# Mutating a nanobody against reactive intermediate/imine deaminase

The starting design is a nanobody (VHH) modelled against reactive intermediate/imine deaminase. All structures and binding effects described here are computed predictions; none comes from an experiment.

Target sequence: MKKVVHTKNAPNPVGPYNQAIISGNFVFTAGQIALHPESGELEDNDIKKQTERVIKNIEAVLLAAGSDLAQVIKTTVFLKNMSDFSSMNEVYGKYFTIDPPARSAVEVSRLPKDVLVEIECIAVLKK

Starting nanobody: DVQLVESGGGLVQAGGSLRLSCAASGFTFSNYTMYWGRQAPGKGREWVSGIGQIGSVKAYASSVKGRFTISRDNAKNTLYLQMNNLKPEDTALYYCARSSPRRDTRNTDYYDHWGQGTQVTVSS

Modelled complex:
Amino acid sequence: MKKVVHTKNAPNPVGPYNQAIISGNFVFTAGQIALHPESGELEDNDIKKQTERVIKNIEAVLLAAGSDLAQVIKTTVFLKNMSDFSSMNEVYGKYFTIDPPARSAVEVSRLPKDVLVEIECIAVLKK
Amino acid sequence: DVQLVESGGGLVQAGGSLRLSCAASGFTFSNYTMYWGRQAPGKGREWVSGIGQIGSVKAYASSVKGRFTISRDNAKNTLYLQMNNLKPEDTALYYCARSSPRRDTRNTDYYDHWGQGTQVTVSS
């Protein structure tokens, strides 16, 4: 049985998707890009600022789902330019510190709104 | 040794305000999502509010949304709960808790450490 997650503390969906879906003991988030929650404005074109905005958006979705960043078991990082990896990783490491999740990081041809980074995650629920 | 010590509870009239503090030590406070919970007499534990690692992302139980504000000061290793417009049903033992990736099968809770709590009593 799937359960929909929605919060005003993360960007509203702009298409046919939800911010996250709960199934069983797992939360599956949509990929997050660096939009500001209520204004919907895109963060500055700076990899570090965008990575931080993305992770804050994920954190908001997870808190609304009854989870948090410590409960993340897998992340997938999509980068426009792999040359941004070190800078992305610097910010990422401030948030995923203790027993960090499994991770894939890949370079892609293009991301929504031509952003520099998109991240999605899978987390476990609090009981 | 991980320690979480709550303070700031007390007796207050309905409609009044209190500010709770939770002093954290023995760990890198800024690495953890933090929570306030409460336990009313004869009831189980109730989740009240949570706050992300930086302190900009917050969540609230519907019963307290708009009245309570969670915050943190990572430089002082302190978690706060500002409670406004208090009601008799807010009477409870309030405790702070730390989220953990869960490593102990004997602990079925999401949190690996809890404070002893501070009593809040709201009189009508």

Residues are numbered sequentially along each chain, without an antibody numbering scheme, and every mutation is in the binder.

All three binding loops (CDRs) meet a target surface made mostly of helices and loops. In CDR1, N31, Y32 and T33 rest on target T97, I98 and D68, respectively, and Y35 hydrogen-bonds to that same D68. CDR2 lies along the target helix carrying K56, E59 and L63. CDR3 reaches target Q71, the loop around I98 and the tail around K126. This design is the first parent sequence.

Mutant 1. Y110E puts an acid in place of a CDR3 tyrosine that lies against target Q71, L125 and K126 and hydrogen-bonds to the K126 backbone. For Y110E, predicted binding is much lower. No reliable binding geometry emerges. A negative charge may be unwelcome near target D68, despite the neighbouring lysines.

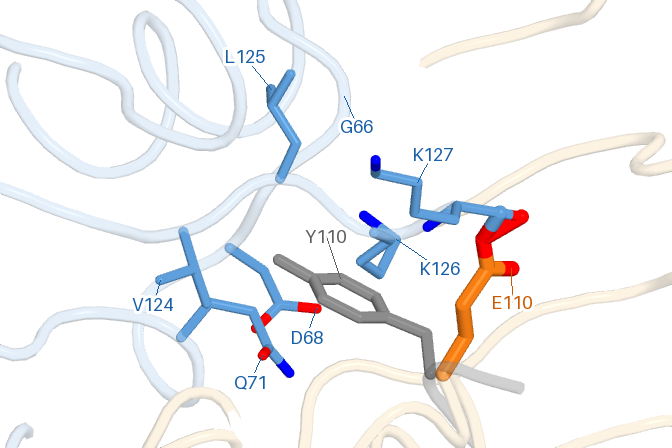
Y110E, with the old side chain in gray, the new one in orange and target residues including D68, Q71 and K126 in blue. The close-ups each come from a single predicted structure, whose polar contacts are dashed; the text follows the consensus of the predictions, so the two can differ.

Mutant 2. S99G removes the side chain of a CDR3 serine that hydrogen-bonds to target D68 and Q71. In predicted binding, this mutant falls far short of the parent sequence. Its placement is uncertain, plausibly because glycine both gives up the hydroxyl and makes the loop more flexible.

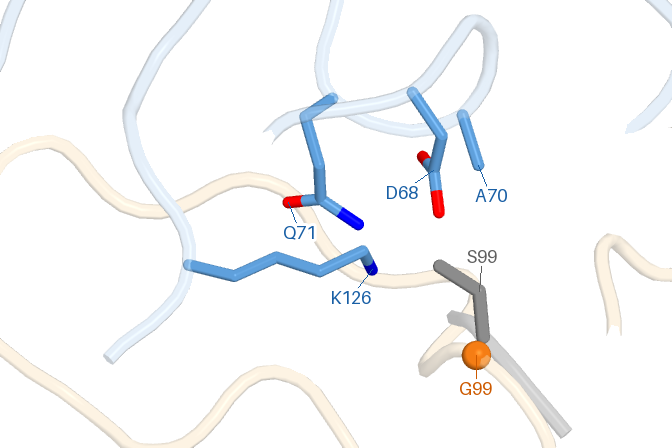
S99G beside target D68, A70, Q71 and K126.

Mutant 3. Y35Q replaces the CDR1 tyrosine that touches target L63 and K126 and hydrogen-bonds to D68. Introduced into this binder, it is a large setback for predicted binding. The complex has no dependable arrangement. Glutamine can form hydrogen bonds, but probably lacks the reach and flat surface needed here.

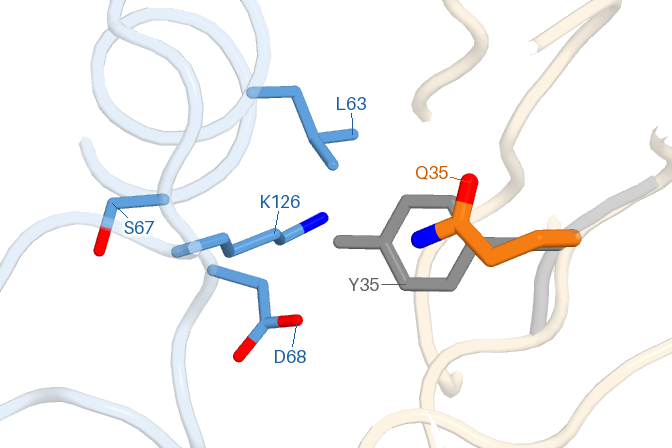
Y35Q beside target L63, S67, D68 and K126.

Mutant 4. P101Y changes a CDR3 proline resting on target I98 and D99. Upon this mutation, the complex is predicted to form more readily. The tyrosine contacts target A70 and I98, while binder Y111 loses its hydrogen bond to target K126. A broad ring spanning two nonpolar side chains probably outweighs that loss. P101Y joins the parent sequence.

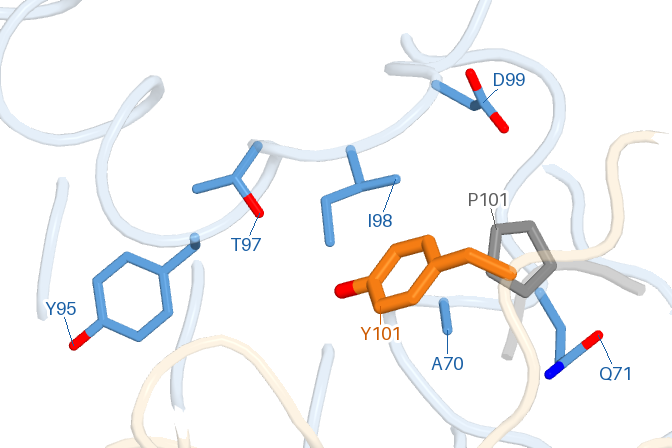
P101Y among target residues including A70, I98 and D99.

Mutant 5. Q53F alters a CDR2 glutamine that hydrogen-bonds to the backbone of target Y95 and, through its own backbone, to target E59. It yields a far looser binder in the prediction. No trustworthy fit is found, perhaps because phenylalanine adds bulk while offering no side-chain hydrogen bond.

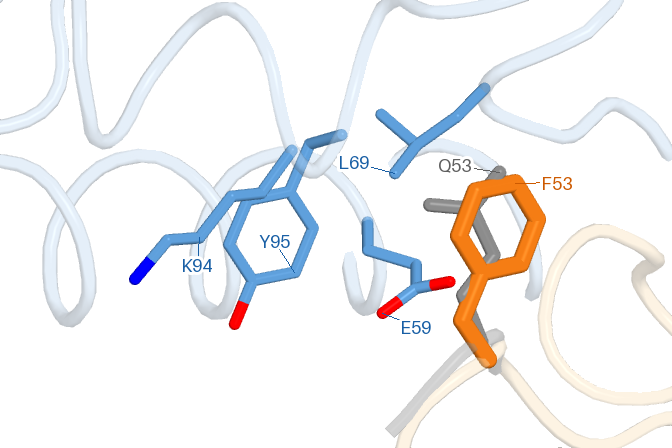
Q53F beside target E59, L69, K94 and Y95.

Mutant 6. Y111D replaces a CDR3 tyrosine that now only grazes target K126. The upshot is that this mutant is expected to bind much worse. It cannot be placed with confidence. Losing so slight a contact does not explain the drop; the ring may support CDR3 itself.

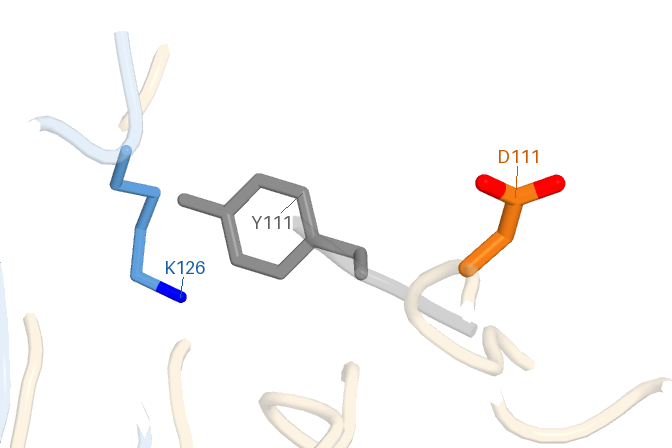
Y111D laid onto the parent's pose, with target K126.

Mutant 7. Y101R exchanges the CDR3 ring lying on target A70 and I98 for a flexible, charged side chain. For Y101R, computed binding is much lower, and the binding geometry is unresolved. That nonpolar patch seems to suit tyrosine, and to a lesser degree proline, better than arginine.

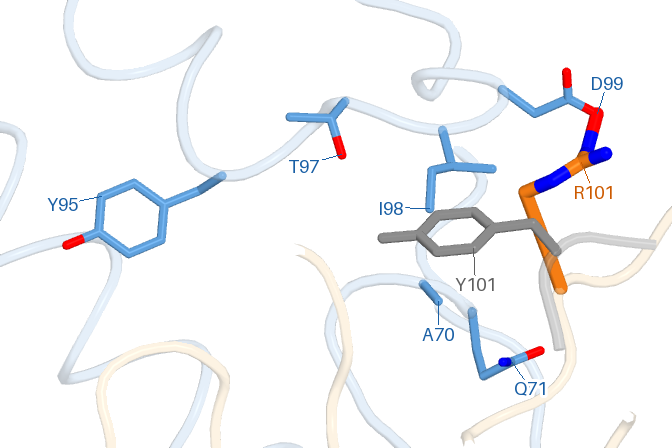
Y101R among target residues including A70, I98 and D99.

Mutant 8. Y35T shortens the CDR1 residue that contacts target L63, D68 and K126. The mutant's modelled binding greatly underperforms the parent sequence. No convincing complex appears. Like glutamine, threonine probably cannot cover the leucine and reach the aspartate at once.

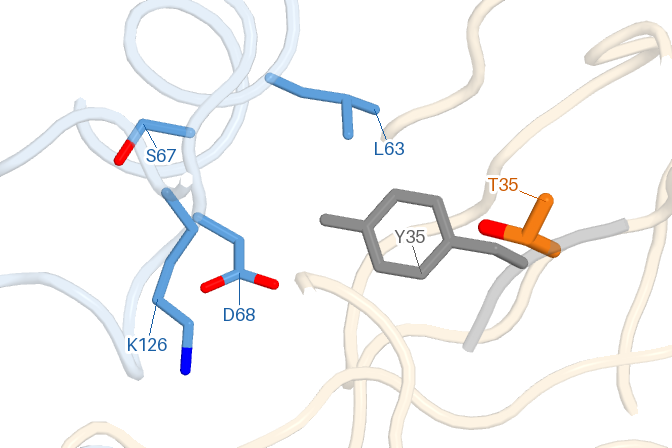
Y35T beside target L63, S67, D68 and K126.

Mutant 9. N31R lengthens a CDR1 residue that sits against target T97. In this binder, it is a setback for predicted binding. Arginine still touches target T97, so the contacts leave the decline unexplained, although the added charge finds no partner.

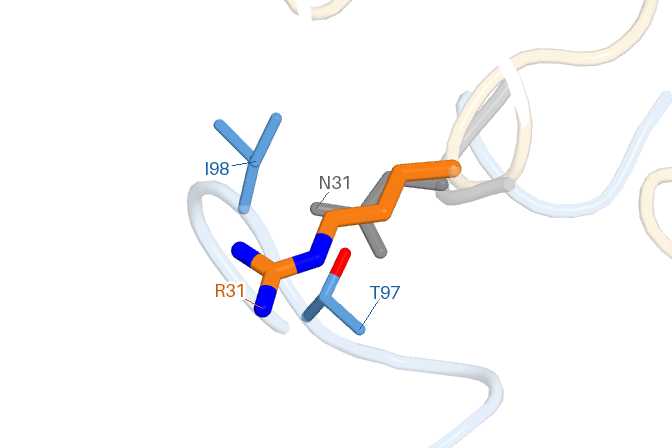
N31R beside target T97 and I98.

Mutant 10. G52P replaces a CDR2 glycine that only brushes target E59 and L63. With proline there, the complex is predicted to form far less readily. The binder has no settled position. Proline restricts the backbone and may distort the loop that presents binder Q53.

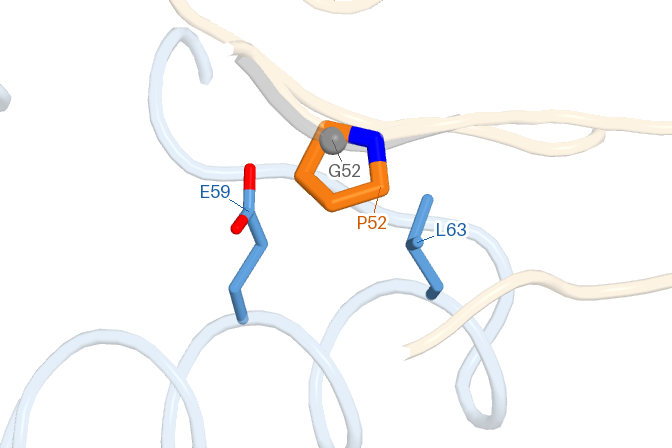
G52P laid onto the parent's pose, with target E59 and L63.

Mutant 11. V57I adds a carbon to a CDR2 valine nestled against target K56, E59, A60 and L63. This yields a looser predicted binder. Isoleucine keeps the other contacts but loses target K56, suggesting that the smaller valine fits this helix face better.

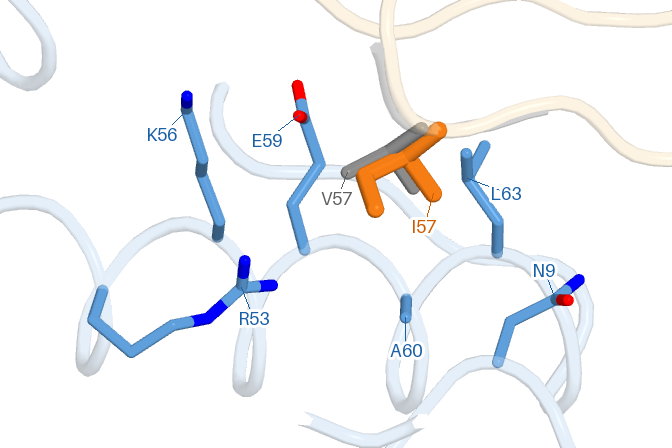
V57I among target residues including K56, E59, A60 and L63.

Mutant 12. I54D puts an acid in place of a CDR2 isoleucine touching target Y95. Put simply, this mutant is expected to bind better. Aspartate forms a salt bridge with target K56, which apparently outweighs repulsion from nearby target E52 and E59. Elsewhere, binder T108 gains contact with target K127. The parent sequence now carries P101Y+I54D.

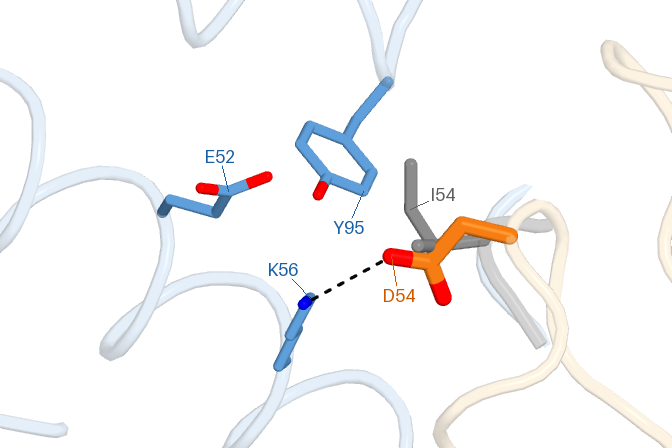
I54D beside target E52, K56 and Y95.

Mutant 13. S100M enlarges a CDR3 serine whose backbone hydrogen-bonds to target Q71. For S100M, predicted binding is lower. The backbone bond survives and binder A59 gains contact with target L63, so the contacts do not account for the result.

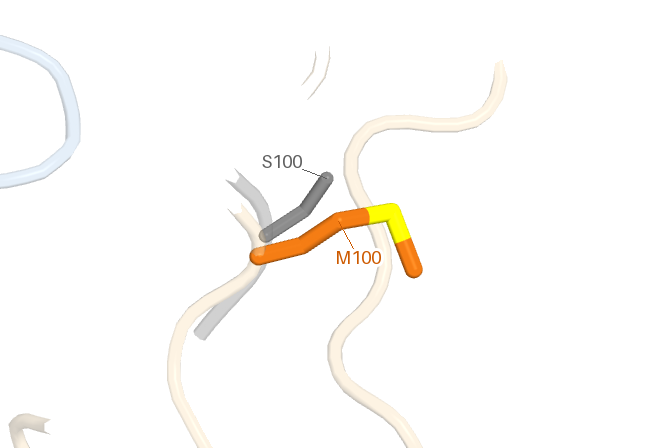
S100M, with no target residue close enough to be drawn.

Mutant 14. Y110T trims the CDR3 tyrosine, which now lies across target Q71 and V124 through K127. The mutant's predicted binding roughly parallels that of the parent sequence, which stays unchanged. Threonine touches only target K127, and binder T108 loses its contact with that lysine. The ring's broad packing thus appears dispensable in this parent.

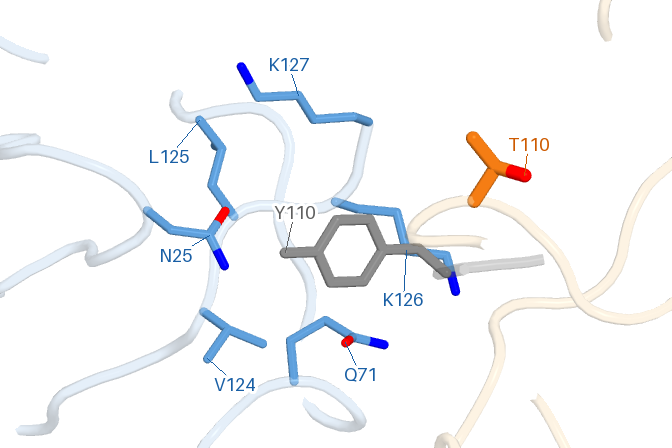
Y110T beside target N25, Q71 and V124 through K127.

Mutant 15. R103T shortens a CDR3 arginine that, in this parent, hydrogen-bonds to the backbone of target A70, V72 and D99 and leans on Q71. Introduced here, it is a setback for computed binding. Threonine makes no consistent target contact, probably because it is too short to reach those backbone carbonyls.

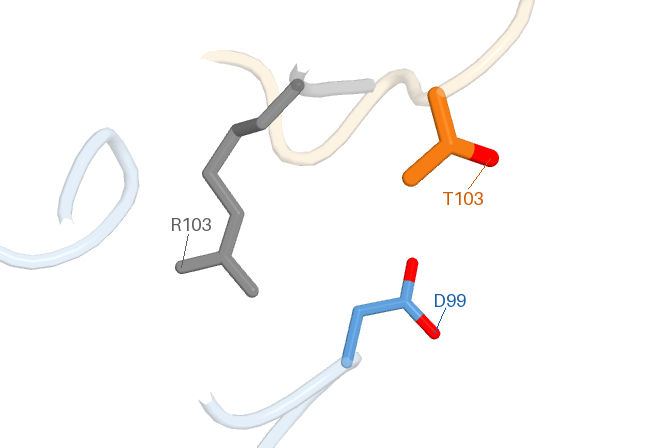
R103T, with the old binder laid onto the new pose and target D99 drawn.

Mutant 16. Y35T is now made in the P101Y+I54D parent, where the tyrosine still touches target L63 and K126 and hydrogen-bonds to D68. The complex is predicted to form far less readily. Threonine only skims target K126, and binder T108 loses contact with target K127. This supports the inference that the tyrosine's ring and reach matter.

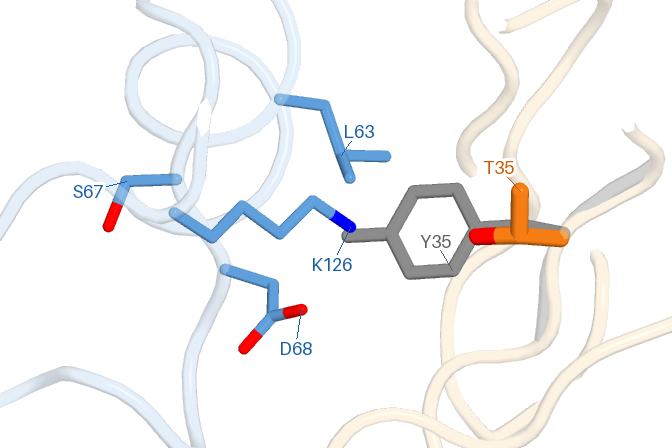
Y35T with target L63, S67, D68 and K126.

Mutant 17. Y110R places a positive charge where the CDR3 tyrosine covers target Q71 and V124 through K127. Applied to this binder, it yields tighter predicted binding. Arginine lies against target G66, K126 and K127, while binder T108 no longer packs against K127. No salt bridge explains the gain. Attraction toward target D68 would fit the order of arginine, then tyrosine and threonine, then glutamate, though glutamate belongs to an earlier parent. Y110R is kept.

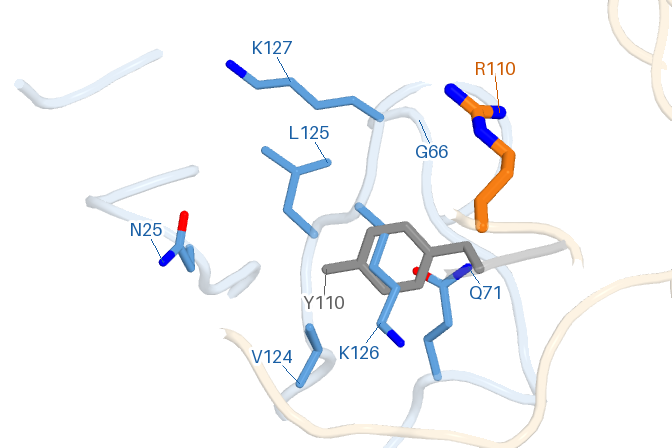
Y110R among target residues including G66, Q71, K126 and K127.

The best design overall is I54D+P101Y+Y110R. It is predicted to bind far better than the start, with a confidently modelled interface.

Final sequence: DVQLVESGGGLVQAGGSLRLSCAASGFTFSNYTMYWGRQAPGKGREWVSGIGQDGSVKAYASSVKGRFTISRDNAKNTLYLQMNNLKPEDTALYYCARSSYRRDTRNTDRYDHWGQGTQVTVSS

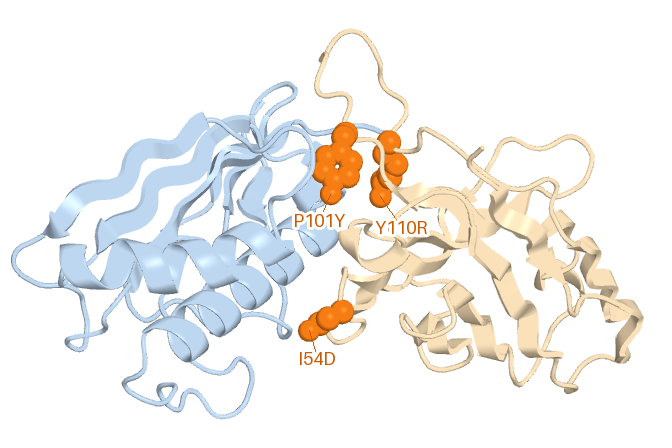
The final complex, with the target in pale blue, the binder in pale orange and the side chains that differ from the start as orange spheres.

What does this target want from a binder? Around target D68 and Q71, the predictions favor tyrosine at binder position 35, for packing and hydrogen bonding, and serine over glycine at 99. In CDR2 they favor glycine at 52, a hydrogen-bonding glutamine at 53, aspartate at 54 facing target K56, and a compact valine at 57. In CDR3 they favor an aromatic ring at 101 across target A70 and I98, arginine at 103 to reach the target backbone, and arginine at 110 beside the target's tail. The final design also holds that tail through backbone hydrogen bonds from binder R102 and T108.

The predictions disfavor shortening binder residues 35 or 103, acids at 110 or 111, arginine at 101, proline at 52, and the bulkier replacements tried at 31, 53, 57 and 100. They also favor keeping binder G52 and Y111, which shows that a residue can matter while hardly touching the target.